The target is the putative molybdopterin-guanine dinucleotide biosynthesis protein A from Deinococcus, and the binder is a 64-residue miniprotein.

Target sequence: MTGVILAGGQSRRFGSDKALARLGGHTLLERVAASLDSCPQRLLLAPPGRYALPGWTVQAEARAGEGPLAALETALAWAAAQAGPGWVALSGVDYPLLTPAVWQVLAAAAGPGHLAAGFLGGGTDPEPLPALYHTALLPRVTAALDAGERRLRQPWLEEVGVWLDPLAAGLPPGTLADADTPADLAALERG

Starting binder sequence: RRRRRRRKVLRARAEPLDDGNVRIRVSYNGYEREGVASSSPEDRAYLFHYLKSLLEARVEREER

Modelled complex:
Amino acid sequence: MTGVILAGGQSRRFGSDKALARLGGHTLLERVAASLDSCPQRLLLAPPGRYALPGWTVQAEARAGEGPLAALETALAWAAAQAGPGWVALSGVDYPLLTPAVWQVLAAAAGPGHLAAGFLGGGTDPEPLPALYHTALLPRVTAALDAGERRLRQPWLEEVGVWLDPLAAGLPPGTLADADTPADLAALERG
Amino acid sequence: RRRRRRRKVLRARAEPLDDGNVRIRVSYNGYEREGVASSSPEDRAYLFHYLKSLLEARVEREER
Repeated sequence: MTGVILAGGQSRRFGSDKALARLGGHTLLERVAASLDSCPQRLLLAPPGRYALPGWTVQAEARAGEGPLAALETALAWAAAQAGPGWVALSGVDYPLLTPAVWQVLAAAAGPGHLAAGFLGGGTDPEPLPALYHTALLPRVTAALDAGERRLRQPWLEEVGVWLDPLAAGLPPGTLADADTPADLAALERG
Repeated sequence: RRRRRRRKVLRARAEPLDDGNVRIRVSYNGYEREGVASSSPEDRAYLFHYLKSLLEARVEREER
């Protein structure tokens, strides 16, 4: 399994760079990276020189600034080049409570005939991150980008996935809590 | 003999119950199964995989 982190986003509304914001003495980037440290191949999609993350390869997105579907294309292409066909664990920095168990649960749920595995949000809709995506998606992702699609939320992608309520997956409450604002981080520090 | 991408989406929803148990509903390719597990992570994971396997077997049978 290849681990990939998206840290090239434009979410600077946090008052500073969210990837470098801290929770419990670690940056959000470091916390997400720790959940994937056992992955034999590890990629950080970010502008070169912006972050230091030992043990991770850093590359810019092939289609810089073209959104999360384009980031997925880069991740799948890189993973295929490094290790051939396989699964990519993909996350942003928004999920500082991720653990290796999250990725293990998704890997166990991903079976033959599925090309994605992820979670259901508070509603009933698949969340595109954090999730697993299979490198076999690459031709379809490239074709969708060439046709002008940019969002990771795509019906054709959701239709080939396994999507779990975190409770059905056996995860502790709050494991997938996201951190979008300083208030979110303060709440996570308390609790 | 054609391999086609039928609707392969599988969804597992969970509903906490008043007694602390969890109802898990799994849907796949228009079929659905449900059951009740205790709040333990192991029981929930076991039930999910059990329901998933039942649905996968049903879908494979219908594709013959």

Every structure described here, and every effect on binding, comes from computer prediction; nothing has been measured at the bench.

Step 1 makes the change L10Q, replacing the binder's Leu10, on its first strand, with glutamine. The variant ranks far worse, so the best design so far remains the starting one. Leu10 pairs through its backbone with the target's Gly161 and Trp163, while its side chain rests against the target's Val162. With glutamine, the model no longer settles on a reliable placement, so no new contacts can be read. A likely reason is polarity: glutamine is a poor match for the greasy side chain of Val162.

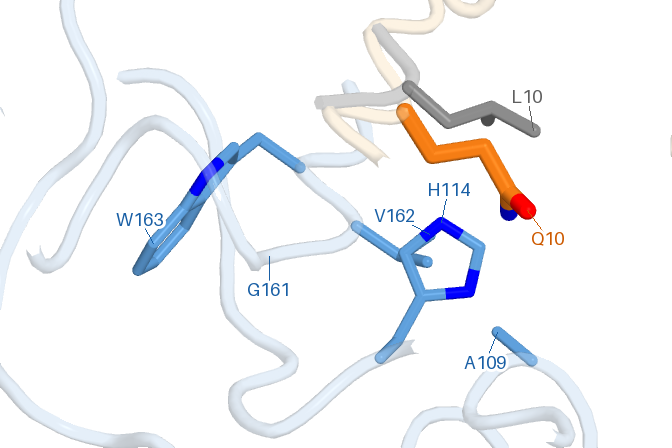
L10Q laid onto the earlier design's pose, with the old side chain in gray, the new one in orange and the target's Ala109, His114, Gly161, Val162 and Trp163 in blue. Throughout, dashed lines are the polar contacts of just the one model drawn; some don't hold up in repeat predictions, and the text doesn't count them.

Step 2 combines R7L + L10Q + F48L: a helix residue near the start of the binder, the same strand position as before, and a residue on the second helix. Together they are predicted to diminish binding greatly, and none is kept. In the best design so far, Arg7 has no lasting contact with the target, Leu10 has the contacts already described, and Phe48 lies against the target's Ala109 and Leu164. The variant's pose is too uncertain to show what replaces them. L10Q does comparable harm on its own, so it may account for much of this result, but the roles of R7L and F48L can't be separated.

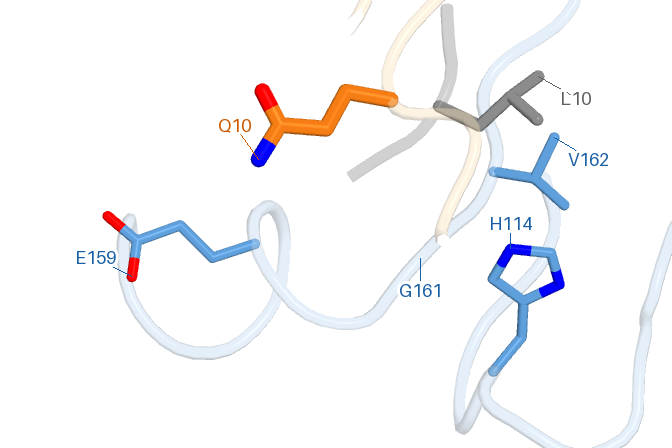
L10Q as modelled in the triple variant, beside the target's His114, Glu159, Gly161 and Val162.

Step 3 makes the change A14Y, putting a tyrosine on the first strand in place of a small alanine. It ranks far worse, and Ala14 stays. Ala14 nestles against the target's Asp165, Leu167 and Ala168, and the tyrosine variant has no trustworthy pose to compare. Size is the probable problem, since a large aromatic ring has to go where only a methyl group sat.

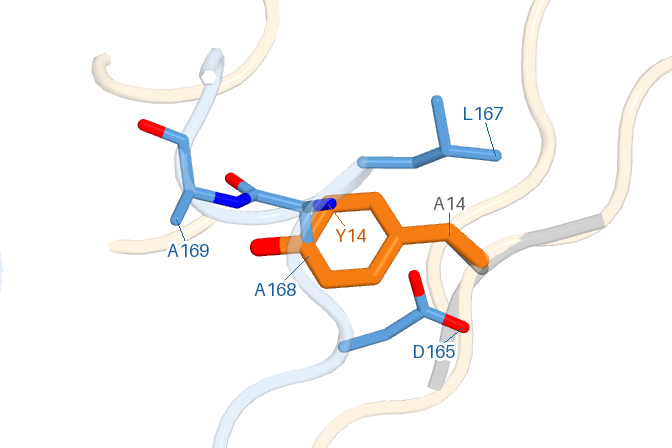
A14Y laid onto the earlier design's pose, near the target's Asp165, Leu167, Ala168 and Ala169.

Step 4 makes the change R13T, also on the first strand, exchanging a long, charged side chain for a short, polar one. This variant ranks better and becomes the best design so far. Arg13 makes only slight contact with the target's Leu120, Thr124 and Asp165; Thr13 touches Leu120, Asp165 and Ala168 just as lightly. Elsewhere, the side chain of the binder's Arg44 gains a hydrogen bond to the backbone of the target's Leu171. That extra bond may contribute to the predicted gain, though the contacts at position 13 itself hardly explain it.

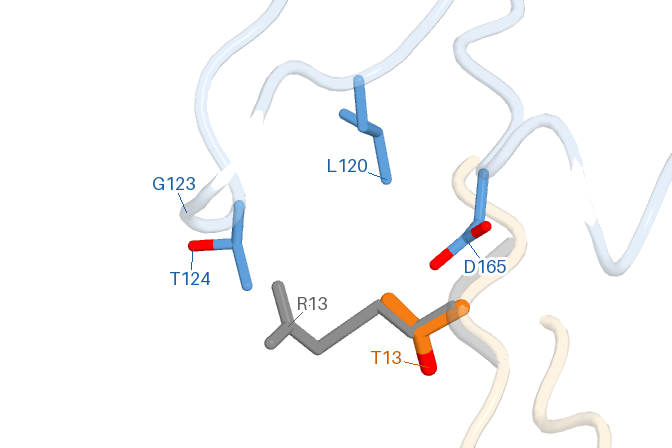
R13T beside the target's Leu120, Gly123, Thr124 and Asp165.

Step 5 combines R11E + A12Y + A45G, two neighbors on the first strand and one residue on the second helix. The set is predicted to diminish binding severely, so all three original residues stay. Before the change, Arg11's side chain hydrogen-bonds to the backbone of the target's Thr124. Ala12 pairs through its backbone with Trp163 and Asp165 and sits against Leu164, while Ala45 lightly touches Ala168, Ala169 and Gly170. The variant yields no dependable pose. R11E reverses a charge and A12Y adds a great deal of bulk, so either could plausibly hurt, but this step can't say which one does.

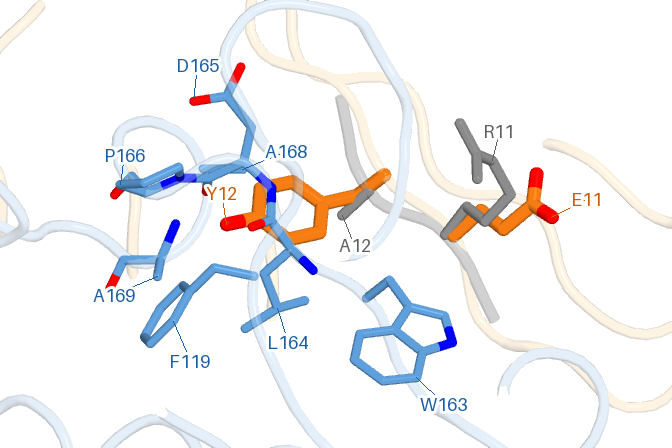
R11E and A12Y laid onto the earlier design's pose, near the target's Phe119, Trp163, Leu164, Asp165, Pro166, Ala168 and Ala169.

Step 6 makes the change R44V on the second helix, trading arginine for a short hydrocarbon side chain. It ranks far worse, and Arg44 is retained. Arg44 reaches the backbone of the target's Leu167 and Leu171 with hydrogen bonds and also lies against Leu167 and Gly170. No confident arrangement emerges with valine. The simplest inference is that valine's side chain cannot form hydrogen bonds, so those links are lost.

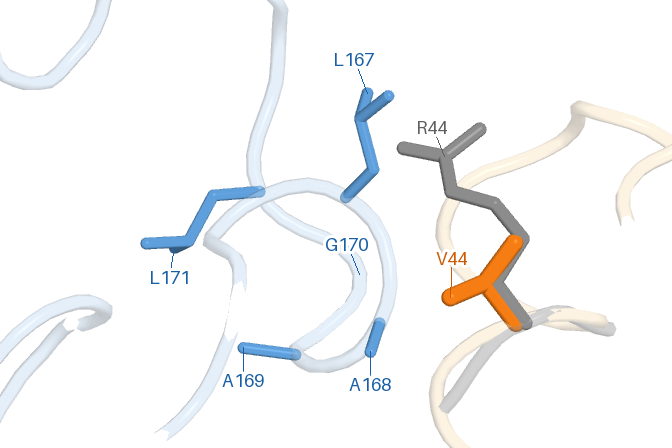
R44V laid onto the earlier design's pose, near the target's Leu167, Ala168, Ala169, Gly170 and Leu171.

Step 7 makes the change A14K, returning to the small alanine on the first strand, this time with a long, positively charged replacement. Predicted binding falls sharply, and the best design so far is unchanged. Ala14 still sits against Asp165, Leu167 and Ala168, and the lysine variant gives no clear pose. One might expect lysine to be drawn to the negative charge of Asp165, but any such attraction does not rescue the design. As with tyrosine, the side chain is probably too large for this spot.

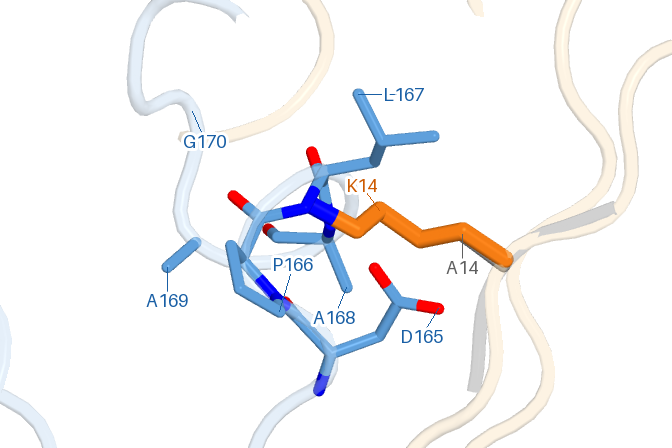
A14K laid onto the earlier design's pose, near the target's Asp165, Pro166, Leu167, Ala168, Ala169 and Gly170.

Step 8 makes the change P41D on the second helix, swapping a rigid, nonpolar residue for a negatively charged one. The variant ranks far better and becomes the best design so far. Pro41 only grazes the target's Gly170, whereas Asp41 sits more firmly against Gly170 and also meets Pro172. This wider contact fits the direction of the result, but seems too modest to explain its size.

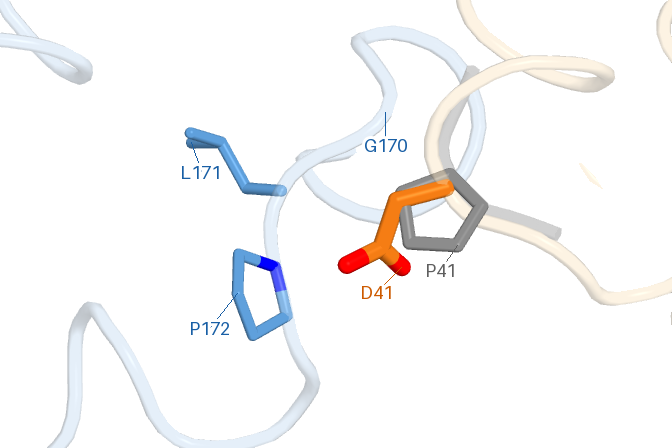
P41D beside the target's Gly170, Leu171 and Pro172.

Step 9 makes the change R44I, testing a larger hydrocarbon side chain than valine at the same helix position. It is predicted to diminish binding by a large margin, so Arg44 stays. In the current best design, Arg44 hydrogen-bonds to the backbone of Leu167 and touches Leu167 and Gly170; the isoleucine variant has no reliable pose. Isoleucine offers more greasy surface than valine but, like it, has no side-chain group able to hydrogen-bond, which is the likely shortfall.

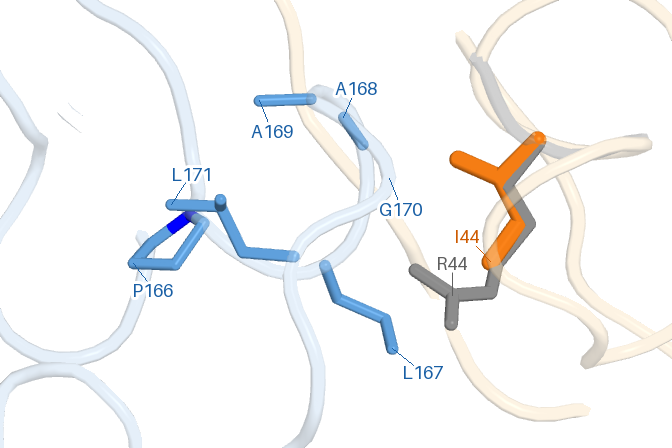
R44I laid onto the earlier design's pose, near the target's Pro166, Leu167, Ala168, Ala169, Gly170 and Leu171.

Step 10 combines V9T + A12N + R44F, covering a loop residue, a first-strand residue and the same helix arginine. The trio ranks far worse and is set aside. Val9 pairs through its backbone with the target's Glu159 and rests against it, Ala12 keeps its pairing with Trp163 and Asp165 and its contact with Leu164, and Arg44 holds the Leu167 backbone. The model finds no convincing pose for the variant. Phenylalanine also lacks a hydrogen-bonding side chain, so R44F may well contribute, but the three effects remain entangled.

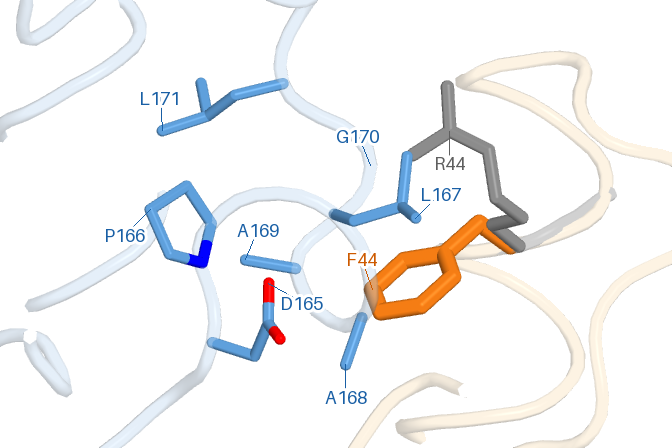
R44F laid onto the earlier design's pose, near the target's Asp165, Pro166, Leu167, Ala168, Ala169, Gly170 and Leu171.

Step 11 makes the change A45F on the second helix, replacing a small side chain with a large aromatic one. It is predicted to boost binding, and the best design so far now carries Phe45. Ala45 brushes Ala168, Ala169 and Gly170, while Phe45 instead sits against the target's Val105. A plausible reason is that two nonpolar side chains now meet.

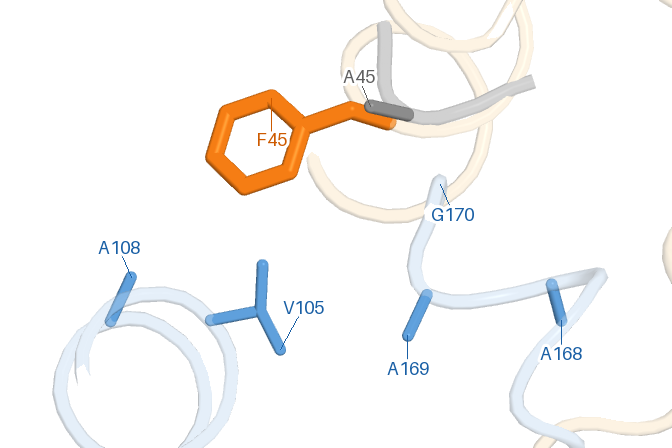
A45F beside the target's Val105, Ala108, Ala168, Ala169 and Gly170.

Step 12 makes the change A14G, this time shrinking the first-strand alanine to glycine. The variant ranks worse, though not as drastically as those with tyrosine or lysine here, and Ala14 stays. Its contacts with Asp165, Leu167 and Ala168 give way to a hydrogen bond from Gly14's backbone to Asp165. That new bond apparently does not make up for the lost side-chain contact.

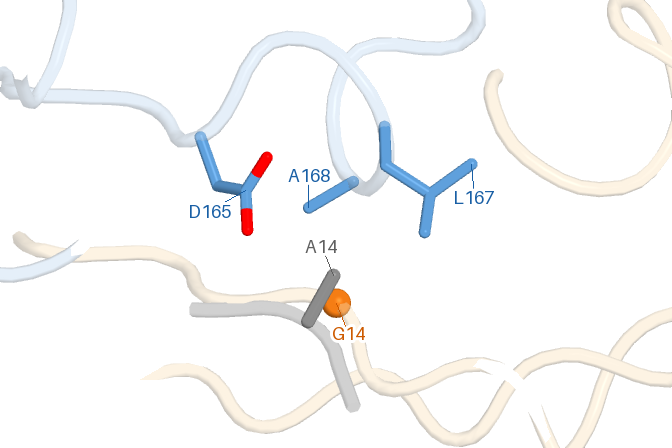
A14G beside the target's Asp165, Leu167 and Ala168.

Step 13 makes the change S27T on the second strand, adding one methyl group to a small polar side chain. It ranks about the same, and Ser27 is kept. Neither residue has a lasting contact with the target, which fits the lack of any clear effect.

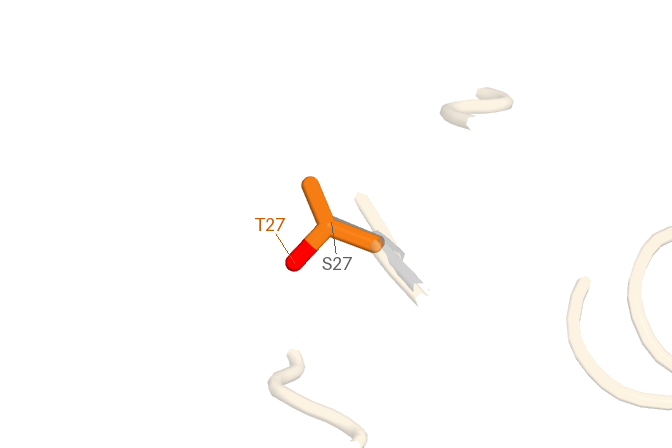
S27T on the binder's second strand, with no target residue close enough to be drawn.

Step 14 makes the change I24F, also on the second strand, exchanging a branched hydrocarbon side chain for an aromatic ring. Predicted binding drops severely, so Ile24 remains. Ile24 sits against the target's Ala168; with phenylalanine, the pose becomes too uncertain to interpret. Both residues are nonpolar, so the ring's greater bulk is the more likely difficulty.

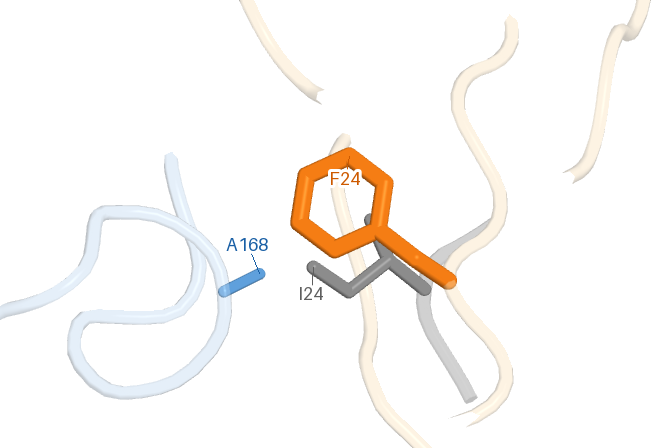
I24F beside the target's Ala168.

Step 15 combines N29G + F45A + H49F: a loop residue, the return of position 45 to alanine, and a new aromatic residue on the second helix. The combination ranks better and becomes the best design so far. Position 29 has no steady target contact before or after. Ala45 goes back to lightly touching Ala168, Ala169 and Gly170, giving up Phe45's contact with Val105. Phe49 takes up that contact and keeps the one His49 had with Ala108. Elsewhere, Val9 loses its backbone pairing with Glu159 and Tyr28 its contact with His114. The nonpolar contacts of Phe49 may help offset these losses, but the three changes are not tested apart.

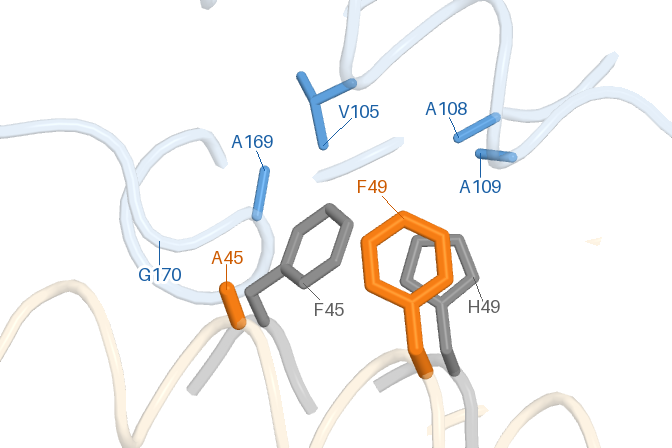
F45A and H49F beside the target's Val105, Ala108, Ala109, Ala169 and Gly170.

Step 16 combines K8R + A14G + L51F, in a loop, on the first strand and on the second helix. The set ranks worse and is not carried forward. Arg8 keeps the backbone hydrogen bond to His114 that Lys8 makes, and position 51 has no steady target contact with either residue. Gly14 again exchanges side-chain contacts for a backbone bond to Asp165, and Ala12 loses its contact with Leu164. Since A14G also ranks worse alone in step 12, it is a reasonable suspect, though not the proven cause.

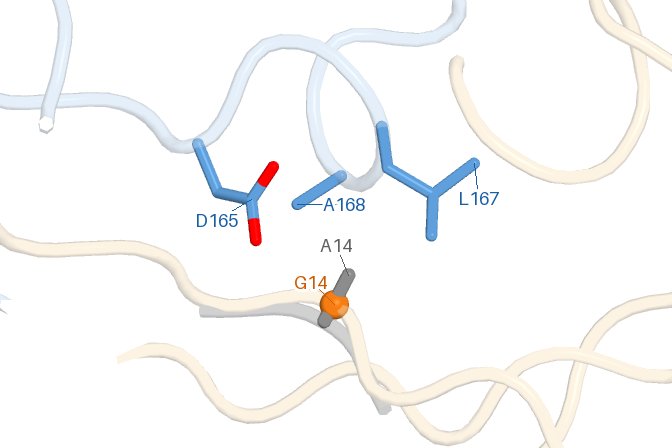
A14G as modelled in the triple variant, beside the target's Asp165, Leu167 and Ala168.

The best design overall is therefore the one from step 15. It differs from the start by R13T + N29G + P41D + H49F, and is predicted to bind far better.

Final binder sequence: RRRRRRRKVLRATAEPLDDGNVRIRVSYGGYEREGVASSSDEDRAYLFFYLKSLLEARVEREER

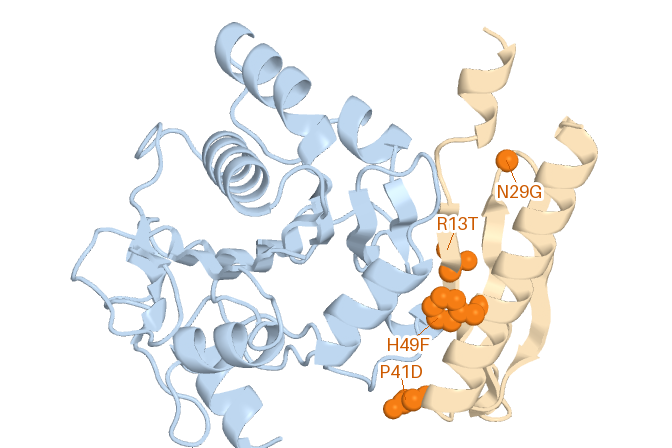
The whole final complex, with the target in pale blue, the binder in pale orange and the side chains that differ from the start as orange spheres.

For this target, the predictions favor a binder whose first strand pairs with the stretch from Gly161 to Asp165 and whose second helix covers Val105, Ala108, Ala109 and the loop around Gly170. On the strand, position 10 calls for a greasy side chain such as leucine, and glutamine is best avoided. Position 14 wants alanine: tyrosine and lysine fare far worse, and glycine also loses ground. Position 24 favors isoleucine over phenylalanine. On the helix, position 44 needs arginine, whose side chain can hydrogen-bond to the target's backbone; valine and isoleucine each fail alone, and phenylalanine fails in company. Aspartate is strongly preferred to proline at position 41, and threonine to arginine at position 13, though the contacts only partly explain either preference. An aromatic residue facing Val105 looks useful, from position 45 in one design and from position 49 in the final one, but the benefit at 49 rests on a combined step. Changes at positions 9, 11, 12 and 48 were tried only in losing combinations, so keeping the original residues there is the cautious choice rather than a demonstrated need.